# Tuning a nanobody against a gene transfer agent family protein

The starting design is a 114-residue nanobody that sits against a largely helical surface of its target, a gene transfer agent family protein from Candidatus Colimorpha enterica. All structures and outcomes described here are computed predictions, unverified by measurement.

Target sequence, which may be one domain of the protein: MTAADTKGLEIPDCVIPLCINGKEFRLYATSGLSDTLVALAEEAVRLSVLTKDGNRSSVTVKFLERAIDGILGDGAVDGIFGEREPDICGLCDIVTYIAAEFADYGKMRLDRMARIGGDAE

Starting binder: QVQLQESGGGLVQAGGSLRLSCAASGSISSSQAVGWYRQAPGKQREFVAISVDDETAYAGSVKGRFTISRDNAKNTVYLQMNSLEPEDTAVYYCNVFTPNGNYWGQGTQVTVSA

Predicted complex (target, then binder):
């Protein structure tokens, strides 16, 4: 009897498919992603409030670009915006979308577990 | 997981200089945002400096006196603090933002005496 004869469980990758401006991305639902998304939103707001003079808005844009590329993969922001310059509003919309999809993914998993518990009732 | 450890704090007289270091346990790249924050007793943690790619930004109160830098080969972030004032007295925290987590050091105390 070989290992190939044994029926096993393949644990699926925790990957959330995303679509942004017609481009497809794979969001990996890592253990740190929730904290990353919260920190990203908080830091973006902090930087935006503190950059009332325009010099710091380029840092805020760069911060969001690098954070999103780190979450979605190198070149993600360039792919989404194409020839357009990324702007804070569009970058914030991307973050909001990622957070909403991640929250929906977590809710879906929790709802499946709740059905197991409800069946025991 | 990235662990961060600050060092280089201490007691210094007003007008003096200190260089803070933050050693990271894992690789940090130029595309990852690194920063310094500080917290004085009884106050909220406040922004000091950030570096991402070729861009840097500073809080207005430290601009021109503090310089953030990094040595990615050594996985280390620095804060050069010149012309220190008593108002700079705080615990200074290093921060690295990564796709897998937002990491903070334990902090290093900087005390500036009049």
């Amino acid at each position: 009897m070989t290992a190939a004869d044994t029926k096993g469980l393949e644990i699926p990758d925790c990957v959330i498919p995303l679509c942004i401006n017609g481009k497809e991305f794979r969001l990996y639902a890592t253990s740190g992603l929730s904290d990353t998304l919260v920190a990203l939103a908080e830091e973006a707001v902090r930087l935006s409030v503190l950059t009332k003079d325009g010099n710091r808005s380029s840092v805020t844009v760069k911060f969001l670009e690098r954070a999103i590329d780190g979450i979605l993969g190198d070149g993600a922001v360039d792919g989404i915006f194409g020839e357009r310059e990324p702007d804070i509003c569009g970058l914030c919309d991307i973050v909001t979308y990622i957070a909403a999809e991640f929250a929906d993914y977590g809710k879906m998993r929790l709802d499946r577990m709740a059905r197991i518990g409800g069946d025991a009732e | 997981q990235v662990q961060l450890q600050e060092s280089g704090g201490g007691l210094v007289q007003a007008g003096g200089s200190l260089r803070l270091s933050c050693a990271a346990s894992g690789s940090i790249s130029s595309s990852q945002a690194v920063g310094w924050y500080r917290q004085a007793p009884g106050k909220q943690r406040e922004f000091v400096a950030i570096s991402v790619d070729d861009e840097t930004a500073y809080a207005g109160s430290v601009k021109g006196r503090f310089t953030i830098s990094r040595d990615n080969a050594k996985n280390t972030v620095y804060l050069q603090m010149n012309s220190l004032e008593p108002e700079d007295t705080a615990v200074y925290y290093c921060n690295v933002f990564t796709p897998n987590g937002n990491y903070w050091g334990q902090g290093t105390q900087v005390t500036v005496s009049a």

Residues are numbered sequentially along each chain, with no antibody numbering scheme.

All three binding loops touch the target. In CDR1, S31 lies against target R66 and A33 against target F63. In CDR2, V52 rests on target K62, F63 and R66, D53 forms a salt bridge with that arginine, and E55 hydrogen-bonds to target S58. In CDR3, F97 covers target T36, A39, L40, F63 and A67, while P99 meets target G70. The framework also takes part, with Y37 hydrogen-bonding to target E43 and F47 leaning on target L47 and L50.

## Variant 1: S31W + D53Q

S31W + D53Q is a large predicted loss for binding. Both original residues touch target R66, and D53 also meets target K62, but the variant cannot be placed reliably on the target. Glutamine removes the charge that pairs with the arginine, and tryptophan adds bulk beside it. Either could be responsible, and neither is kept.

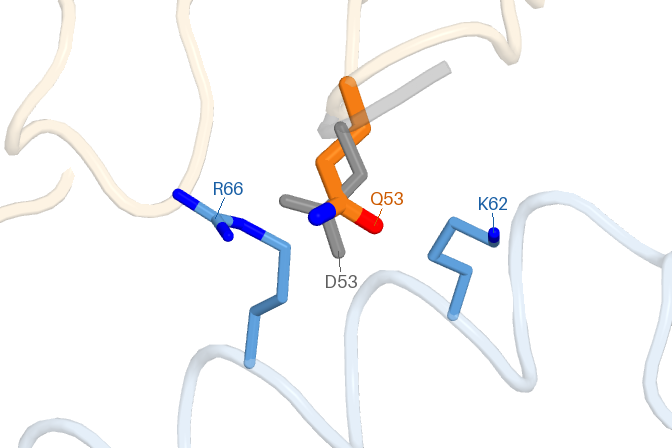
D53Q beside target K62 and R66, with the old side chain gray, the new one orange and the target residues blue. Each close-up shows one of several predicted models, with close polar atoms joined by dashes; the text goes by what most predictions agree on, which may be fewer bonds.

## Variant 2: F97K

The predicted affinity conferred by F97K exceeds that of the starting design. Lysine gives up the ring's contacts with target T36 and A67, but still lies along A39, L40 and F63 and adds a salt bridge to target E43. Its hydrocarbon stem and charged tip appear to suit a nonpolar patch with an acidic edge. Nearby, binder T98 and P99 gain backbone hydrogen bonds to target T36 and T30, respectively. F97K is carried forward.

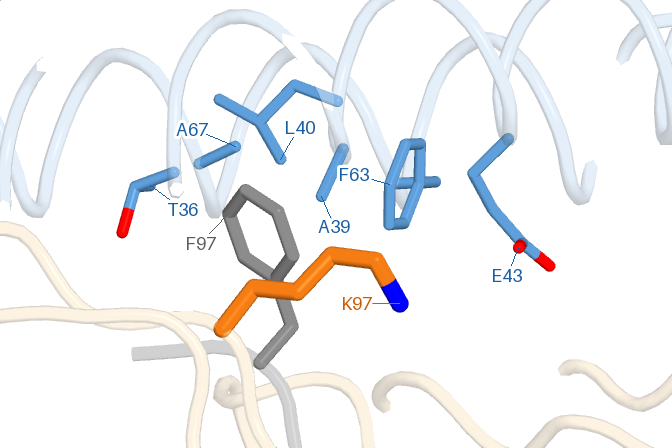
F97K among target T36, A39, L40, E43, F63 and A67.

## Variant 3: E55S + N100I

With E55S + N100I in place, the binder is expected to bind far worse than the best design so far. Binder E55 hydrogen-bonds to target S58 and lies against V59 and K62, whereas binder N100 only grazes target T30 and G32. No dependable bound arrangement emerges. Serine may be too short to replace glutamate, although the paired edits leave the cause open. Both are dropped.

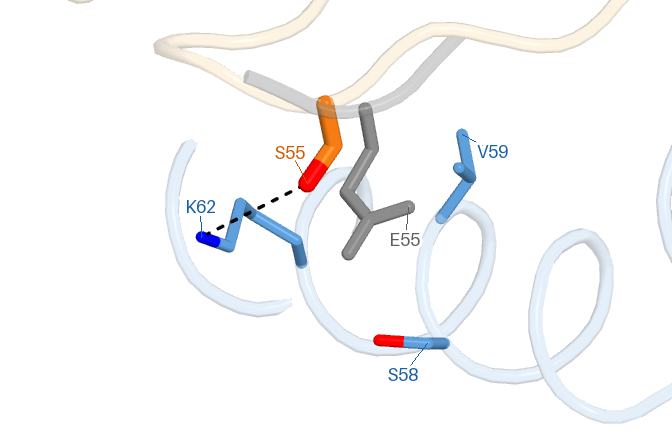
E55S beside target S58, V59 and K62.

## Variant 4: S31N

The bottom line on S31N is much poorer predicted binding. Asparagine touches target R66 just as serine does, so the local contact does not explain the drop. Elsewhere, binder D53 loses a salt bridge to target K62, binder I50 leaves target F63, and binder K97 leaves target A39. These losses may outweigh a new backbone hydrogen bond from binder P99 to target T36. Serine stays.

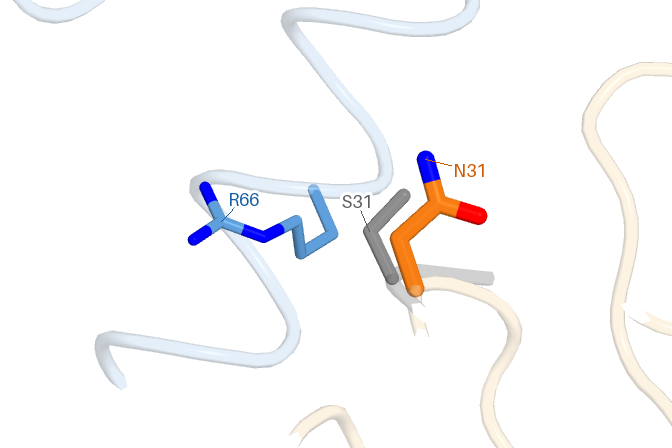
S31N beside target R66.

## Variant 5: K97A + N102H

When K97A + N102H goes into the binder, predicted affinity falls sharply. Alanine loses the lysine's packing and salt bridge, merely brushing target E43 and R46. Binder H102 hydrogen-bonds to both, replacing the asparagine's contacts with target T36 and A39. The whole binder shifts, and its A33 separates from target F63. The new polar contacts apparently cannot make up for what is lost, and the pair is discarded.

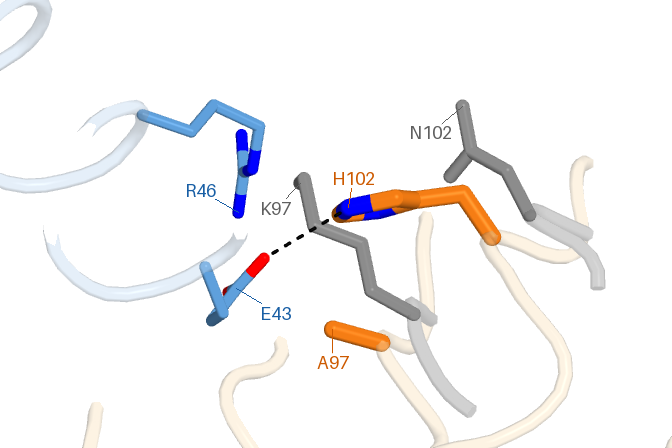
K97A + N102H near target E43 and R46, with the old binder laid onto the new pose.

## Variant 6: S31T + K97V

The binder bearing S31T + K97V is predicted to engage the target less tightly than the best design so far. Threonine preserves the contact with target R66. Valine, however, reaches only target A39, giving up L40, F63 and the salt bridge to E43. It may be too short for this patch, though threonine could share the blame. Neither edit is retained.

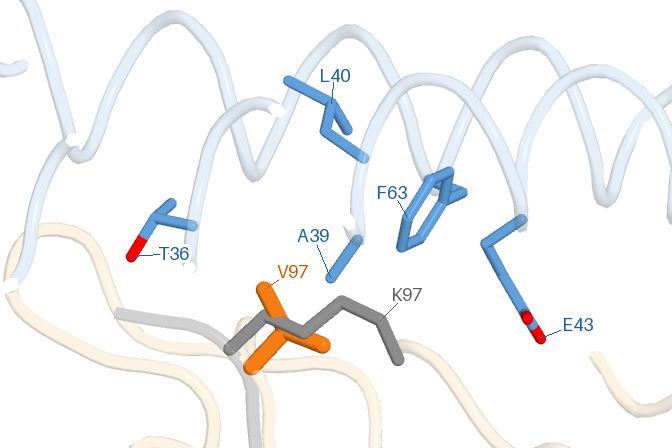
K97V among target T36, A39, L40, E43 and F63.

## Variant 7: S31N + K97I

S31N + K97I is a predicted gain for binding. Isoleucine forfeits the salt bridge but lies against target T36, A39, L40 and F63. Binder N31 keeps the contact with target R66, and binder Y37 gains one with target R46.

This design differs from variant 4 only at position 97, so isoleucine is favored over lysine when N31 is present. A branched side chain with more reach than valine probably fits the nonpolar surface well enough to do without the charge. Whether N31 itself helps here is unknown. Both edits are carried forward.

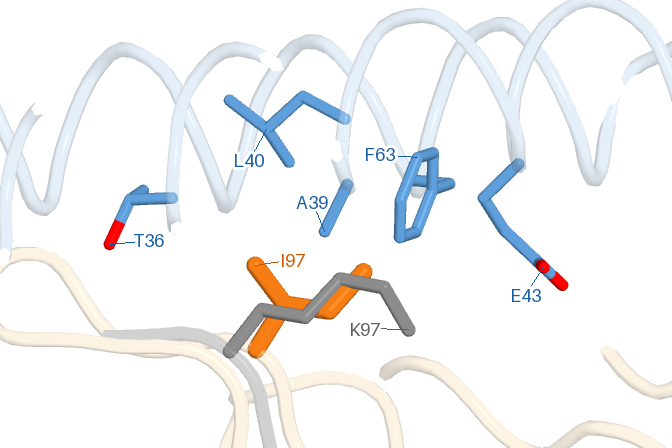
K97I among target T36, A39, L40, E43 and F63.

## Variant 8: V52L + N102V

The computed affinity conferred by V52L + N102V trails that of the best design so far by a wide margin. Before the edits, binder V52 nestles among target K62, F63 and R66, and binder N102 touches target A39. Afterward, the binder has no well-defined position. Leucine may overfill the valine's site, but its effect cannot be separated from that of N102V. Both are set aside.

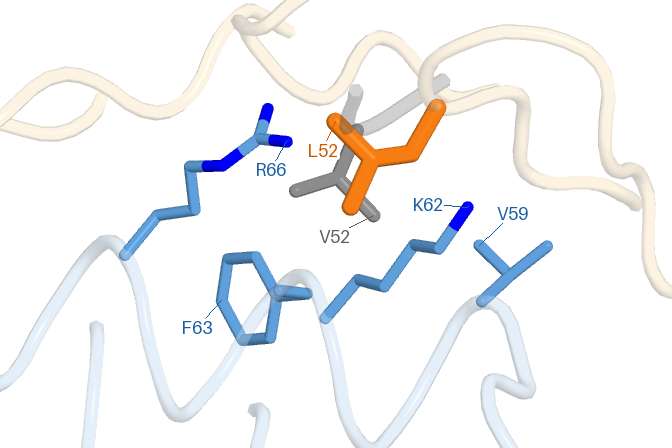
V52L beside target V59, K62, F63 and R66.

## Variant 9: A33G

With A33G in place, the binder is expected to bind about as well as the best design so far. Alanine touches target F63, while glycine makes no lasting contact with the target. The methyl group therefore seems to contribute little, even though it lies in the interface. With no advantage to the edit, alanine stays.

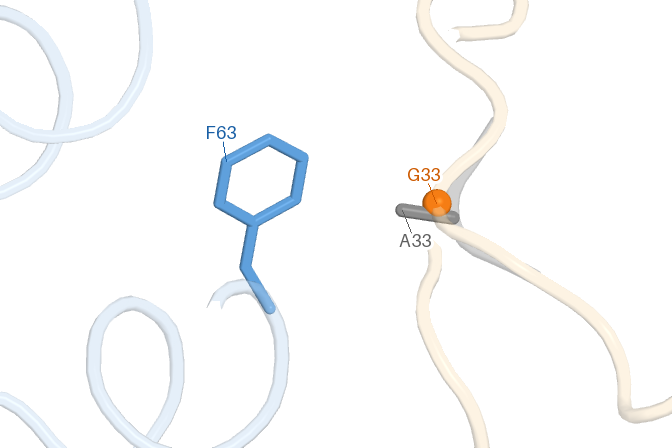
A33G beside target F63.

## Variant 10: N31I + P99K

For N31I + P99K, the prediction is much poorer binding. Binder N31 normally meets target R66, and binder P99 rests on target G70 and I71, but the variant yields no trustworthy complex. Lysine puts a flexible, charged chain where a compact ring meets an uncharged surface, and isoleucine removes a polar group beside the arginine. Either might be costly, and both are dropped.

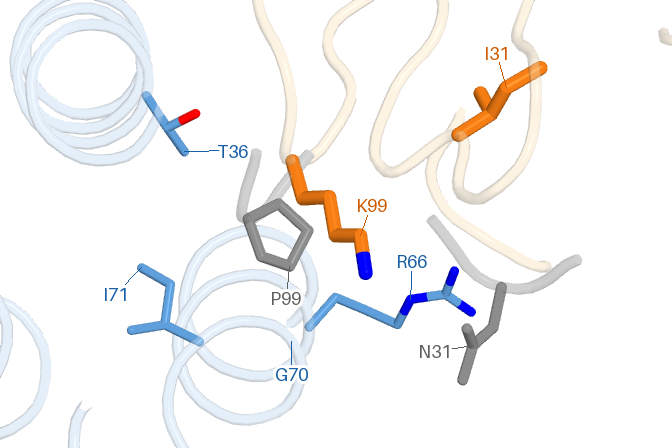
N31I + P99K with target T36, R66, G70 and I71.

## Variant 11: D53K + G101Q

Putting D53K + G101Q into the binder makes predicted affinity fall steeply. Binder D53 pairs with target R66, and binder G101 makes a backbone hydrogen bond to target T36. The variant's placement is too uncertain to assign new contacts. Lysine probably meets repulsion from target K62 and R66, while glutamine may restrict a loop shape that glycine allows. As in variant 1, loss of the aspartate is not tested alone. Neither edit is kept.

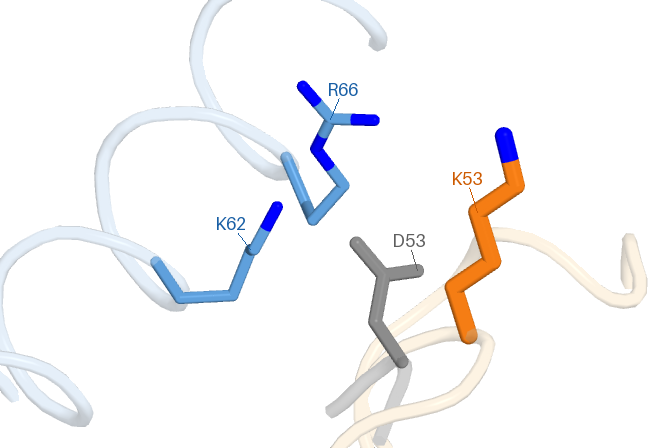
D53K beside target K62 and R66.

## Variant 12: P99L

The binder bearing P99L is modelled as engaging the target far less tightly than the best design so far. Leucine keeps target G70 and makes a backbone hydrogen bond to T36, but loses I71. Binder I97 also leaves target T36 and A39, and binder T98 loses its backbone bond to T36. Although CDR1 gains contacts with target R66 and A67, the disruption suggests that proline holds CDR3 in a useful shape. Proline is retained.

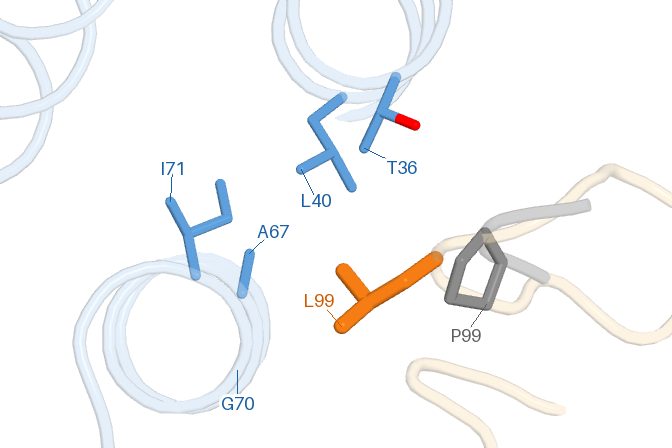
P99L with target T36, L40, A67, G70 and I71, with the old binder laid onto the new pose.

## Variant 13: V52E

V52E is a large loss for predicted binding. Valine's contacts with target K62, F63 and R66 give way to no clear bound arrangement. An acid might seem a good partner for lysine and arginine, but their long stems and the phenylalanine ring probably form a nonpolar site where burying a charge is costly. Valine stays.

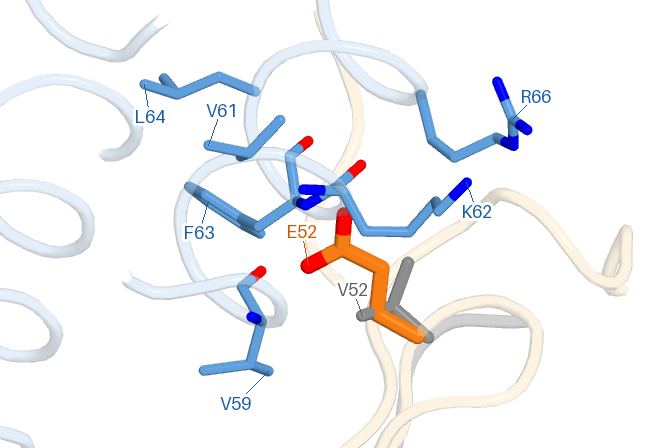
V52E near target V59, K62, F63 and R66, with the variant laid onto the earlier design's pose.

## Variant 14: I97Y

The predicted affinity with I97Y falls far short of that of the best design so far. Tyrosine keeps target A39, L40 and F63 and exchanges T36 for A67. Meanwhile, binder T98 loses its backbone hydrogen bond to target T36, and binder P99 leaves target I71. An aromatic ring may push the loop out of place, which would also fit the earlier benefit of replacing F97. Isoleucine is retained.

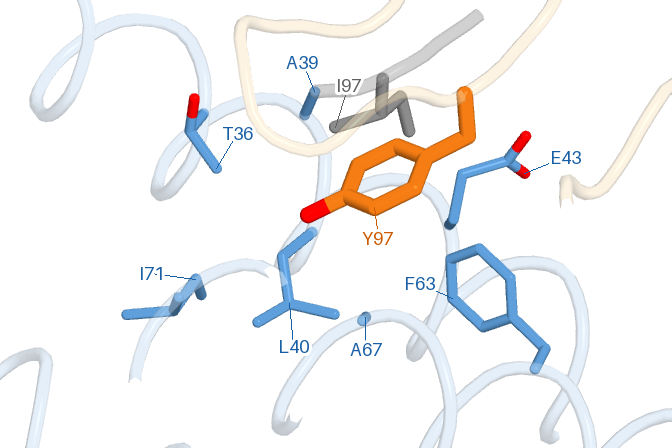
I97Y among target T36, A39, L40, E43, F63, A67 and I71.

## Variant 15: V52I + G101D

With V52I + G101D, the binder is expected to bind much worse. The edits affect both the valine seated on target K62, F63 and R66 and the glycine bonded to target T36, and the resulting complex is too uncertain to interpret. Even slightly more bulk may be unwelcome at position 52, or position 101 may need glycine's flexibility. Both edits are discarded.

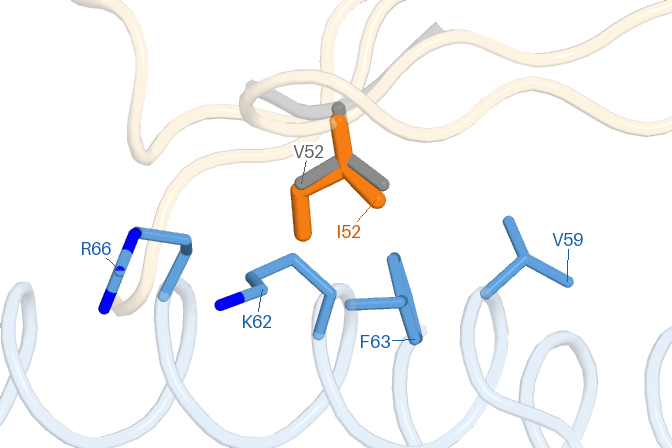
V52I near target V59, K62, F63 and R66, with the variant laid onto the earlier design's pose.

## Variant 16: Q32I + N100F

The bottom line on Q32I + N100F is improved predicted binding. Binder Q32 has no persistent target contact, whereas I32 settles against target L40, F63, R66 and A67. Binder F100, like the asparagine before it, only skims target T30, G32 and T36. Binder N31 and Y58 gain backbone hydrogen bonds to target R66 and N55, respectively, and binder A57 also reaches N55. In exchange, binder I50 leaves target L47 and binder I97 leaves target T36.

Fuller coverage of the nonpolar patch by I32 is a plausible explanation, although neither edit is tested alone. Both are carried forward.

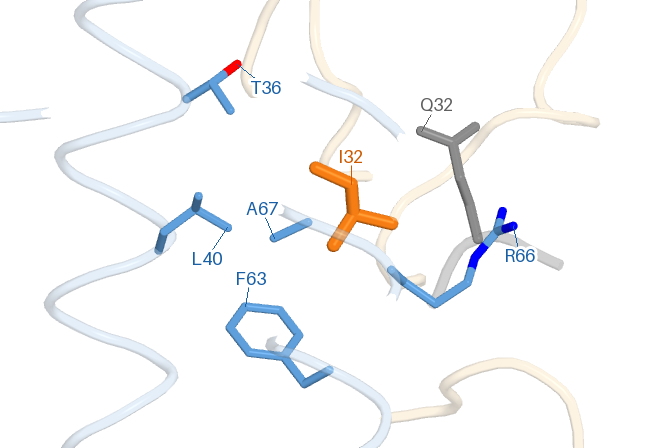
Q32I among target T36, L40, F63, R66 and A67.

## Variant 17: I32L

When I32L goes into the binder, predicted affinity falls. Leucine still touches target R66 and A67, but reaches G70 in place of L40 and F63. Binder A57 and Y58 also lose their hold on target N55. Because the two side chains are isomers, shape is the likely cause, with isoleucine's branch near the backbone directing it toward the nonpolar patch. Isoleucine stays.

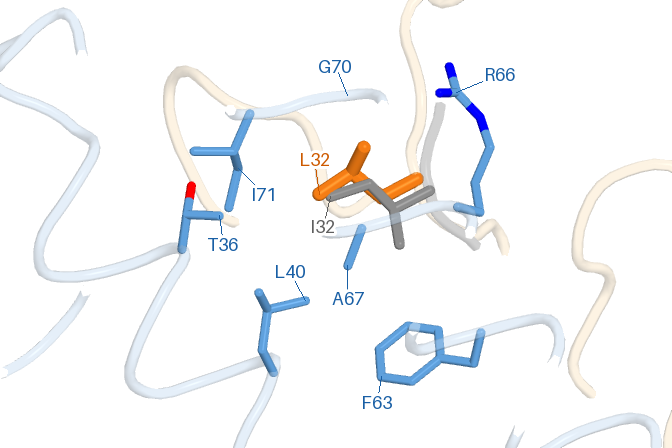
I32L among target L40, F63, R66, A67 and G70.

## Variant 18: T98V

The binder bearing T98V is predicted to hold the target less tightly than the best design so far. Valine replaces a hydroxyl with a methyl group and preserves the backbone hydrogen bond to target T36, so the direct contact offers no explanation. Binder F100 gains contacts with target L33 and I71, but binder Y37 stops leaning on target R46, and A57 and Y58 leave target N55. Gains around CDR3 may come at the expense of the other end of the interface. Threonine is retained.

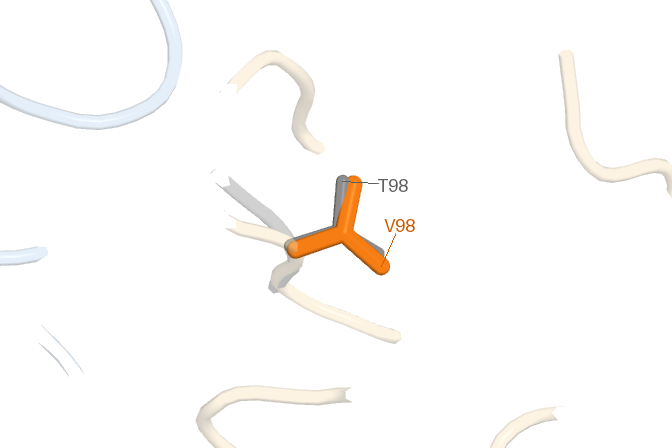
T98V, with no target residue close enough to be drawn.

## What the target wants from a binder

The best design overall is variant 16, which carries S31N + Q32I + F97I + N100F relative to the start. It is predicted to bind far better than the starting design, and its interface is modelled with confidence.

Final binder: QVQLQESGGGLVQAGGSLRLSCAASGSISSNIAVGWYRQAPGKQREFVAISVDDETAYAGSVKGRFTISRDNAKNTVYLQMNSLEPEDTAVYYCNVITPFGNYWGQGTQVTVSA

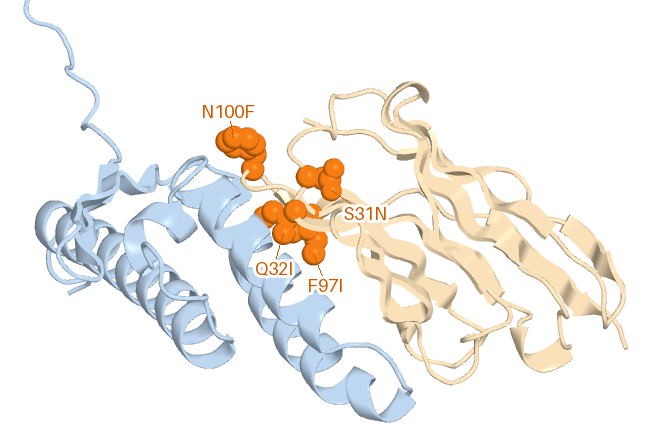
The final complex, with the target pale blue, the binder pale orange and the side chains that differ from the start as orange spheres.

The predictions favor closely fitting aliphatic side chains on the target patch formed by A39, L40, F63 and A67. Isoleucine is the preferred residue among those tried at binder positions 32 and 97. Leucine at 32 and tyrosine at 97 fare worse, as do paired edits that shorten 97 to alanine or valine. Lysine at 97 offers another way to use the site, through target E43. The choice at binder position 31 depends on context, since asparagine is harmful with K97 but compatible with I97.

Around that patch, the predictions favor keeping the binder's small, nonpolar V52 against target F63, acidic D53 beside target R66, and E55 within reach of target S58. In CDR3, they favor T98 and G101, which make backbone bonds to target T36, and the rigid P99 against target G70 and I71. Support for D53, E55 and G101 comes only from contacts and paired edits. Framework Y37 and F47 cover target E43, R46 and L50, but are never varied.

The changes to avoid, on these predictions, are charge at binder position 52, probably extra bulk there or loss of the acid at 53, and replacement of P99. Added hydrophobicity appears useful only where the side chain fits without displacing its neighbors.